The binder covers a largely β-stranded surface of the DUF4198 domain-containing protein from Morganella. One target strand offers its backbone for hydrogen bonding, with a lysine and a patch of nonpolar side chains also within reach. The binder, a 64-residue miniprotein, pairs its third strand with this edge.

Target sequence: MKKNKIEVPDAEFSKNPIKFSKNIVKWDSNATKTFNTPYELVPMTKPVAGQEFEIKALKDGQPLEGMKIAKSEEDPGVLTNKDGLAKFKAEKGANKVYAEYKLDTPDNKEYGFQQLEYVLSFDAE

Starting binder: MLEELLAIFKEAFDKSNFTEEEKRNIEKMTITIEPLPGDSYYIPAIIKIKFPNFSSDSYFLVIV

Predicted complex (target, then binder):
């Protein structure tokens, strides 16, 4: 008698999130530096409320093209270009940048893809 | 000072996109405080999240 297999959901539909956060509590010259984390968002200038500024995305210190830079999880946002840059408009007060990037799937059978999720927080005046 | 820094880290962790399930599955947390030039420093943290079938590192930076 053949044993019925329980079908396991297809792993390519599941997400393994990898989460990063950078929180700039007090702006100073160190806010625009890199800290050599595997993935990093770097504000290129001090944000000013109501104005656009550039955010650079890095992977292992190199520009990362195609990272979504958004105002919320629901916002389609904009993608970083070949120089790893995207514009973001700062708002008065607390700001959060929601970034995500679909990663290469490692050779494993438990999920369909990895996703980097990055939150950059800062205040702007 | 140390208590203030830990409170800042906790706030950053709570502002992250970790779900409650992910928070329950954190296996190891390492917090390092490193000086920067001038009056500031940063608090890197490595957080490993372990589910039954995988694990991954997460990084937090707090610039104060």
């Amino acid at each position: 008698m053949k044993k019925n297999k329980i079908e396991v959901p297809d792993a390519e539909f599941s997400k393994n999130p990898i989460k990063f956060s950078k929180n700039i509590v007090k702006w100073d010259s160190n806010a625009t530096k890199t800290f050599n984390t595997p993935y990093e968002l770097v504000p290129m200038t001090k944000p000013v409320a109501g104005q656009e500024f550039e955010i650079k995305a890095l992977k292992d210190g190199q520009p990362l093209e195609g990272m979504k830079i958004a105002k919320s999880e629901e916002d389609p946002g904009v993608l970083t270009n070949k120089d790893g840059l995207a514009k973001f408009k700062a708002e008065k007060g607390a700001n959060k940048v929601y970034a995500e990037y679909k990663l290469d799937t490692p050779d494993n059978k438990e999920y369909g893809f990895q996703q980097l999720e990055y939150v950059l927080s800062f205040d702007a005046e | 000072m140390l208590e203030e820094l830990l409170a800042i880290f906790k706030e950053a962790f709570d502002k992250s996109n970790f779900t409650e399930e992910e928070k329950r599955n954190i296996e190891k947390m390492t917090i390092t405080i490193e000086p920067l030039p001038g009056d500031s420093y940063y608090i890197p943290a490595i957080i490993k999240i372990k589910f039954p079938n995988f694990s991954s590192d997460s990084y937090f930076l707090v610039i104060v």

All structures and binding outcomes here are computed predictions, not measurements. Each candidate makes substitutions in the parent sequence, the best binder so far, and is compared with it.

## Candidate 1

Phe18→Tyr/Pro37→Asn alters a loop residue resting on target Lys19 and a first-strand residue grazing target Asn30 and Lys33. Predicted affinity falls, and the parent sequence stays. No reliable binding mode emerges, so contacts cannot explain the loss.

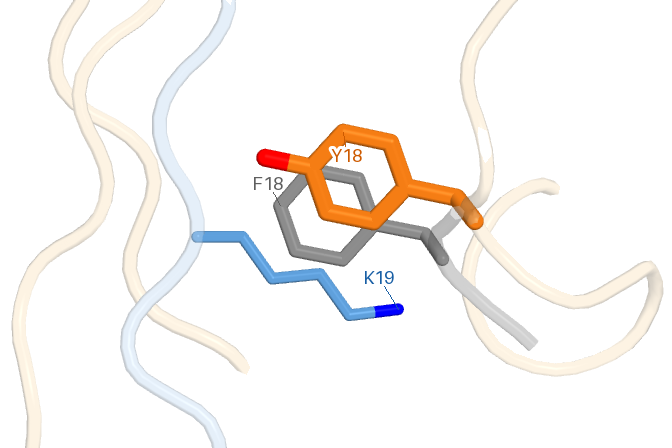
Phe18→Tyr near target Lys19, with the old side chain gray, the new one orange and target residues blue. These views use one predicted model apiece and draw its polar contacts as dashes; a bond that most other predictions lack is treated as absent in the text.

## Candidate 2

Phe54→Ser/Leu61→Asp changes the third strand. Binder Phe54 touches target Asn16 and Tyr111, while Leu61 pairs with the backbone of target Ser21 and Asn23 and lies against target Lys22, Phe35 and Thr37. The pair is predicted to destabilize the complex and is dropped. Its placement is uncertain, though the combined loss of nonpolar surface may be responsible.

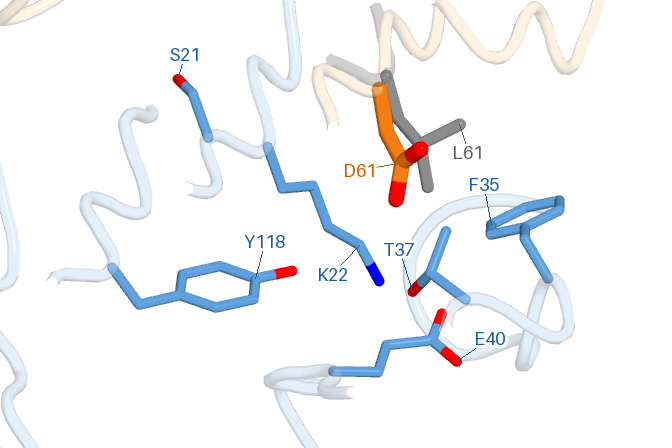
Leu61→Asp near target Ser21, Lys22, Phe35 and Thr37.

## Candidate 3

Ala12→Lys/Ile63→Arg introduces long, positive side chains. Ala12, in the binder's first helix, meets target Asn23. Third-strand Ile63 contacts target Ile24 and Phe35 and pairs with the backbone of target Asn23 and Val25. This candidate is predicted to bind worse and is discarded. Its contacts are unresolved, but charge plausibly suits the nonpolar surroundings of position 63 poorly.

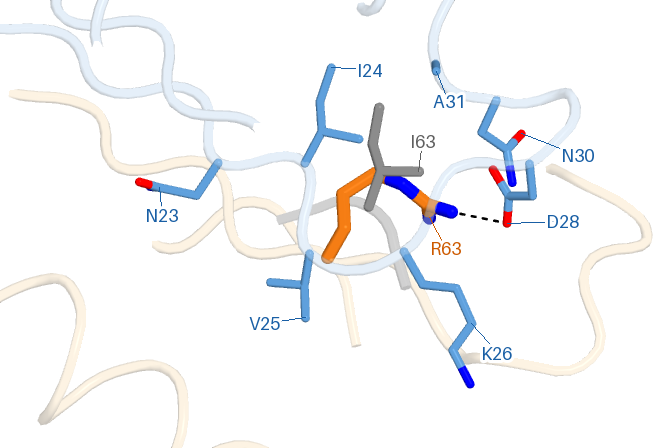
Ile63→Arg near target Asn23, Ile24 and Val25.

## Candidate 4

In Lys15→Leu/Asn17→Gln, the original helical lysine skims target Lys96. The loop asparagine touches target Val119 and Lys19, hydrogen-bonding to the latter through its backbone. The substitutions are predicted to be damaging and are not kept. Without a dependable model of the complex, the cause remains open.

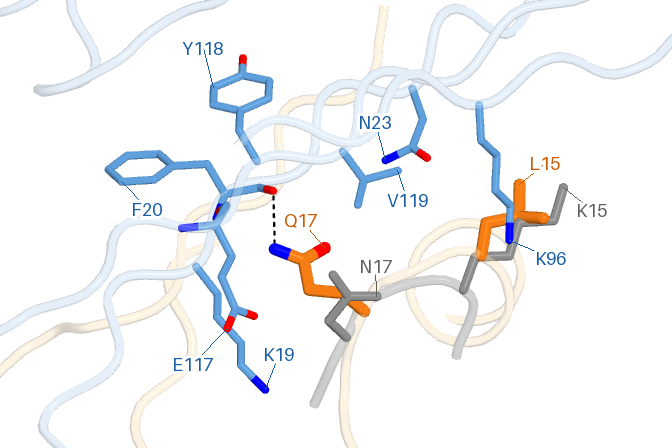
Lys15→Leu/Asn17→Gln near target Lys19, Lys96 and Val119.

## Candidate 5

Phe18→Tyr/Tyr42→Trp adds a hydroxyl to the ring against target Lys19 and enlarges a second-strand residue with no consistent target contact. Predicted affinity falls, leaving the parent sequence in place. The binder cannot be placed reliably. Both Tyr18 candidates fare worse, hinting that the hydroxyl is unwelcome, though neither isolates it.

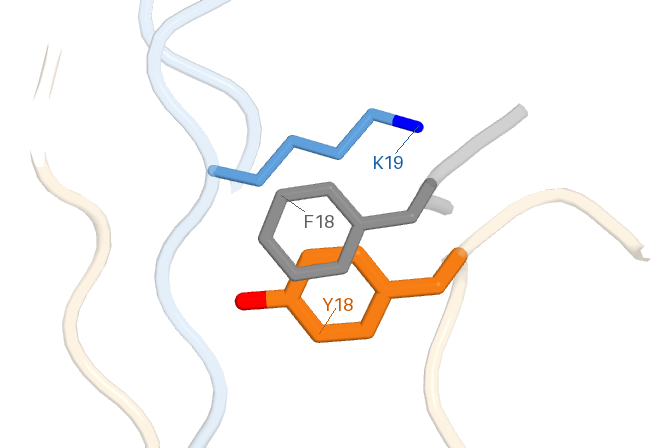
Phe18→Tyr beside target Lys19.

## Candidate 6

Thr19→Ile/Glu22→Ser replaces a loop threonine that brushes target Lys19 and a second-helix glutamate that forms a salt bridge with it. The candidate is predicted to bind worse and is set aside. No clear arrangement results, but serine cannot supply the charge pairing, a likely cost.

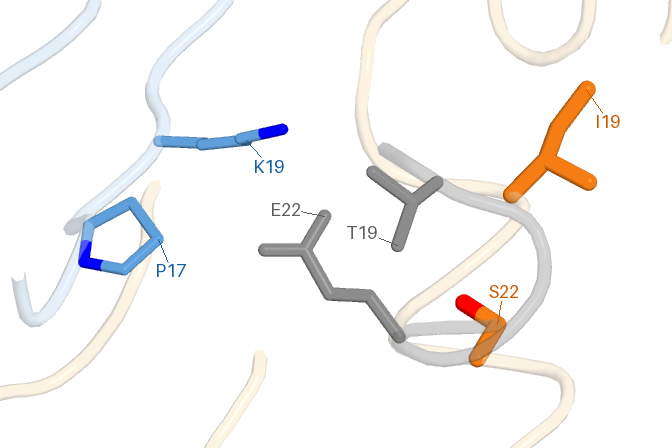
Thr19→Ile/Glu22→Ser near target Pro17 and Lys19.

## Candidate 7

Ala12→Gln/Leu61→Asp changes the alanine beside target Asn23 and the leucine against target Lys22, Phe35 and Thr37. Together they are predicted to stabilize the complex, and both enter the parent sequence.

The binder shifts, with Gln12 reaching target Val25 as well as Asn23. Asp61 gives up the leucine's packing but keeps the strand pairing and adds a backbone hydrogen bond to target Asn23, while binder Ile46 now meets target Phe35. Because Asp61 also appears in candidate 2, its effect may depend on the accompanying substitution. Glutamine's longer reach may help here.

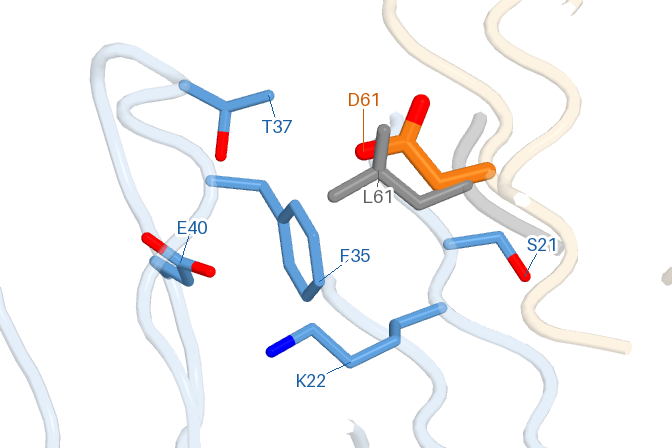
Leu61→Asp with target Ser21, Lys22, Phe35 and Thr37.

## Candidate 8

Lys15→Val/Lys48→His replaces a helical lysine whose backbone now hydrogen-bonds to target Lys96 and a second-strand lysine at the fringe of target Phe35. The pair is predicted to be tolerated, with no clear gain, and is not adopted.

Neither new residue holds a steady contact. The binder moves, bringing its Phe13, Asn25 and Tyr41 against target Lys19, Phe13 and Asn30, respectively. Its Ile8 and Gln12 leave target Val25, and its Leu36 leaves target Asn30. These gains and losses may cancel.

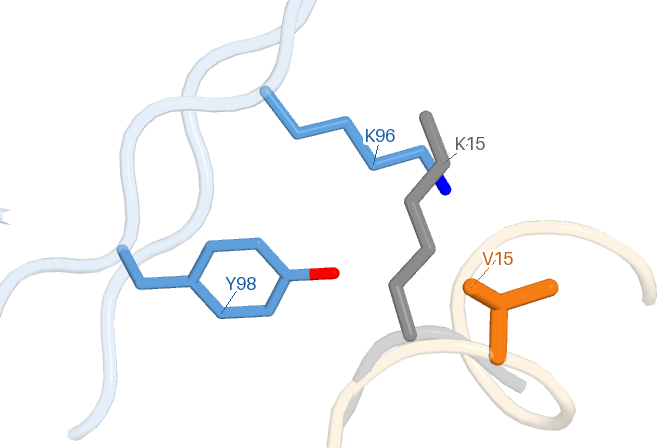
Lys15→Val near target Lys96 and Tyr98.

## Candidate 9

Phe18→Asn/Asp61→Pro alters the ring on target Lys19 and the residue paired with target Ser21 and Asn23. Predicted affinity falls sharply, and the pair is rejected. No trustworthy complex is obtained. Proline lacks the amide hydrogen used in strand pairing, a plausible cause, although losing the ring may also matter.

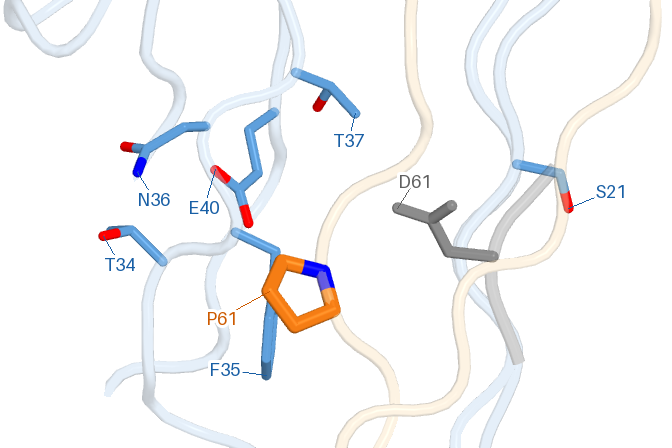
Asp61→Pro near target Ser21, Phe35 and Thr37.

## Candidate 10

Phe60→Tyr/Asp61→Arg changes third-strand neighbors, the first lying on target Ser21 and the second bonded to the target backbone. This candidate is predicted to bind far worse, so the parent sequence stands. The geometry is undetermined, and the added hydroxyl cannot be separated from arginine's bulk and reversed charge.

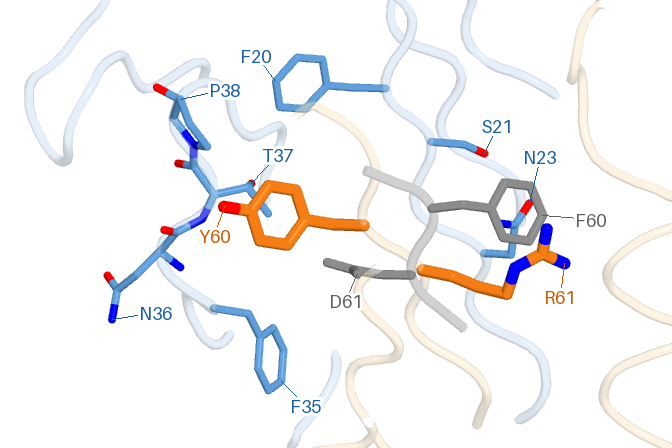
Phe60→Tyr/Asp61→Arg near target Ser21, Asn23 and Phe35.

## Candidate 11

Ser56→Asn/Ile63→Leu modifies a third-strand serine in marginal contact with target Ile18 and the isoleucine against target Lys22, Ile24 and Phe35. Predicted affinity rises, and both substitutions are carried forward.

Asn56 settles against target Ile18 and hydrogen-bonds to target Gln114. Leu63 preserves the earlier packing and pairing while extending to target Asn30 and Ala31. Binder Lys48 gains a hydrogen bond to the backbone of target Phe35, though binder Val64 leaves target Val25. Fuller contact along the strand probably underlies the gain.

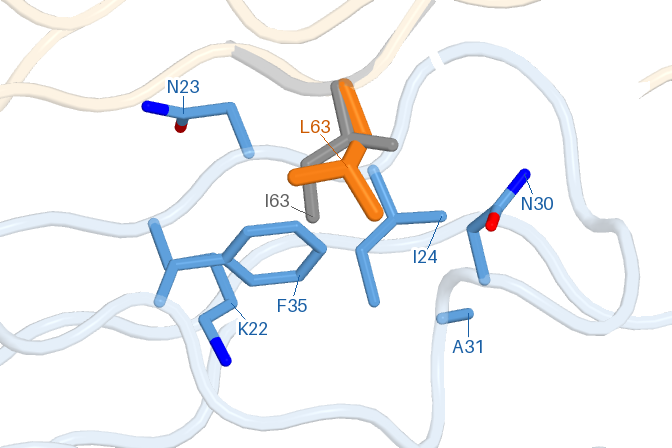
Ile63→Leu among target Ile24, Asn30, Ala31 and Phe35.

## Candidate 12

Ser40→Gly/Phe51→Tyr changes second-strand residues that make no persistent target contact. The combination is predicted to be strongly advantageous and becomes the parent sequence.

Tyr51 rests on target Pro17, and Gly40 just reaches target Asp28. Binder Asn56 now hydrogen-bonds to the backbone of target Pro17. Binder Tyr42 moves from target Lys26 to Phe35, which binder Ile46 vacates, and binder Pro44 leaves target Asp28. Glycine's flexibility may permit this repacking, and aromatic rings sit well on proline, but neither substitution is tested alone.

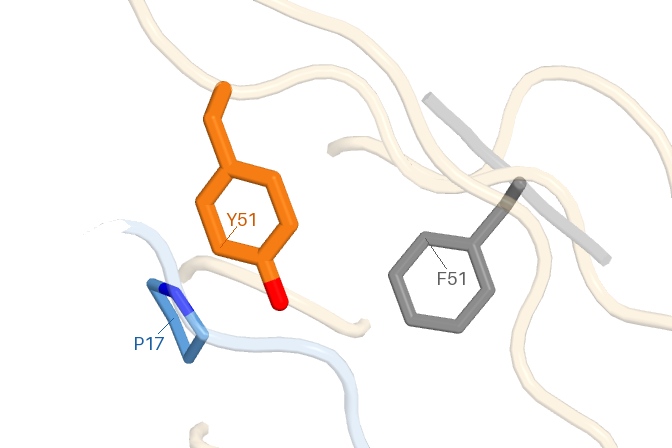
Phe51→Tyr beside target Pro17.

## Candidate 13

Asn56→Glu/Tyr59→Asp adds negative charge to the third strand, where Asn56 engages target Pro17 and Ile18 and Tyr59 spans target Phe20, Thr37 and Pro38. The pair is predicted to destabilize the complex and is dropped.

Glu56 still touches target Ile18 but loses the hydrogen bond to Pro17. Asp59 retains target Phe20 and backbone pairing with Ser21, yet no longer reaches Thr37 or Pro38. Losing both a hydrogen-bond donor and a broad ring is the likely cost.

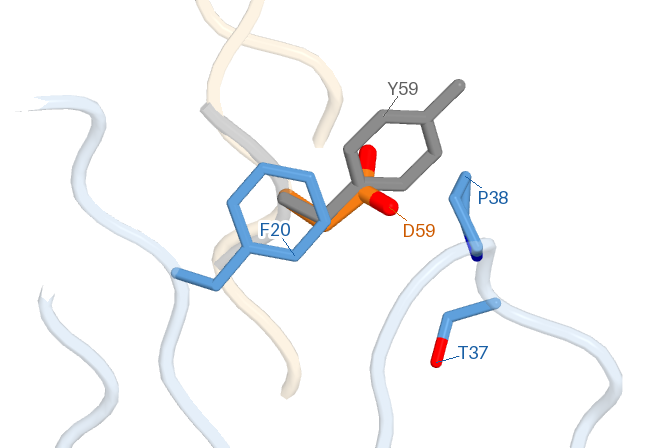
Tyr59→Asp near target Phe20, Thr37 and Pro38.

## Candidate 14

Gln12→Lys/Leu63→Phe replaces the glutamine on target Asn23 and Val25 and the leucine on target Lys22, Ile24 and Phe35. The change is predicted to be severely damaging and is not retained. No credible binding mode is found. Phenylalanine may crowd its site, and lysine at position 12 is also suspect given candidate 3.

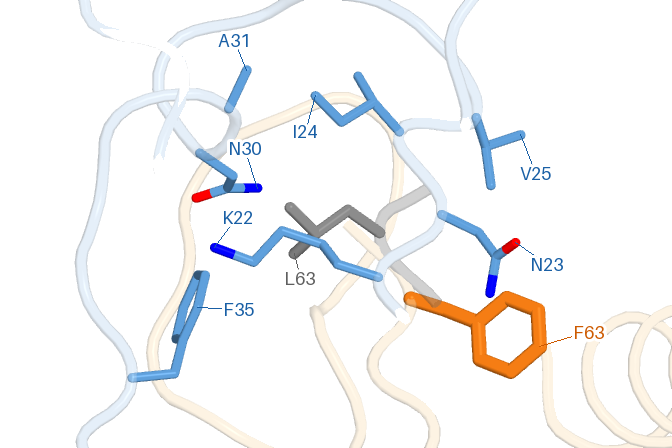
Leu63→Phe near target Lys22, Ile24 and Phe35.

## Candidate 15

Asn56→Pro/Leu63→Ile exchanges the asparagine bonded to target Pro17 and restores isoleucine beside target Ile24 and Phe35. Predicted affinity is essentially unchanged, and the parent sequence remains.

Ile63 reproduces the leucine's contacts. Pro56 touches target Ile18 without the hydrogen bond, while binder Phe54 gains target Gln114. That bond may be dispensable, or the new packing may offset its loss.

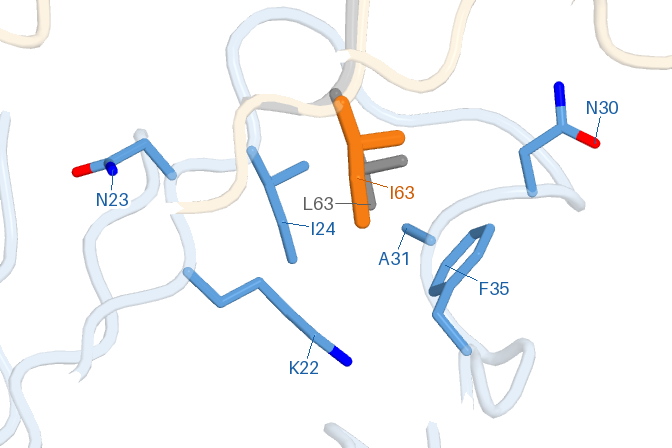
Leu63→Ile near target Lys22, Ile24 and Phe35.

## Candidate 16

Phe54→Met/Val62→Tyr alters third-strand residues, one resting on target Asn16 and the other grazing target Asn23 and Val25. Predicted affinity falls steeply, and the candidate is discarded.

Met54 touches target Asn16 and Gln114, and Tyr62 lies against target Asn23 and Val25. Binder Ser58 and Tyr59 gain contacts with target Lys19, but binder Gln12 loses target Asn23 and binder Leu63 loses target Lys22. The tyrosine may displace its neighbors, though the contacts do not explain so large a decline.

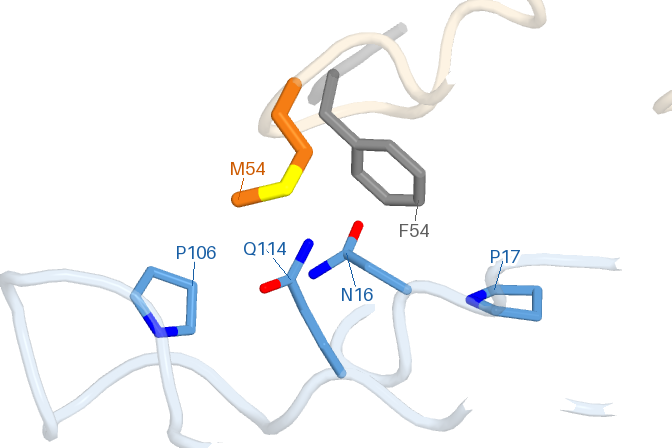
Phe54→Met near target Asn16 and Gln114.

## The final design and the target's preferences

Candidate 12 is the best overall and is predicted to bind far better than the starting binder. It carries Ala12→Gln/Ser40→Gly/Phe51→Tyr/Ser56→Asn/Leu61→Asp/Ile63→Leu.

Final binder: MLEELLAIFKEQFDKSNFTEEEKRNIEKMTITIEPLPGDGYYIPAIIKIKYPNFSNDSYFDVLV

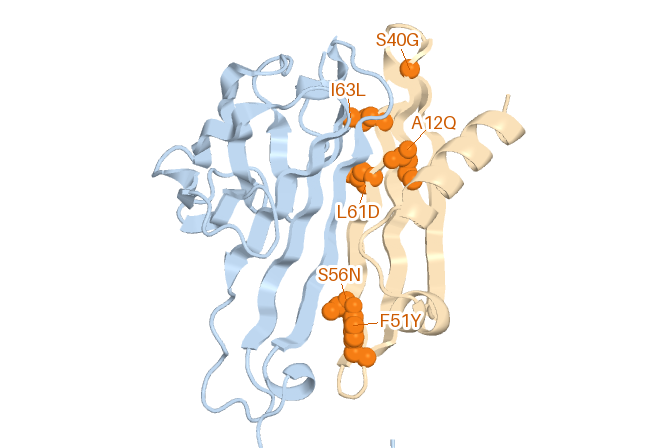
The final complex, with the target pale blue, the binder pale orange and side chains that differ from the start as orange spheres.

The predictions favor a binder strand whose positions 59, 61 and 63 pair with the backbone of target Ser21, Asn23 and Val25. Along it, they favor an aromatic ring at 59 over target Phe20, Thr37 and Pro38, and leucine or isoleucine at 63 against target Ile24 and Phe35. Aspartate suits 61 when accompanied by glutamine at 12, and asparagine or proline at 56 can cover target Ile18. Beyond the strand, the preferred binder keeps Asn17, Phe18 and acidic Glu22 around target Lys19, and combines Gly40 with Tyr51, the latter on target Pro17.

Because substitutions come in pairs, individual cautions are inferences. The predictions argue against proline or arginine at binder position 61, arginine or phenylalanine at 63, lysine at 12, aspartate at 59, and methionine at 54 together with tyrosine at 62. They also disfavor replacing the binder's Phe18 or removing its salt bridge to target Lys19.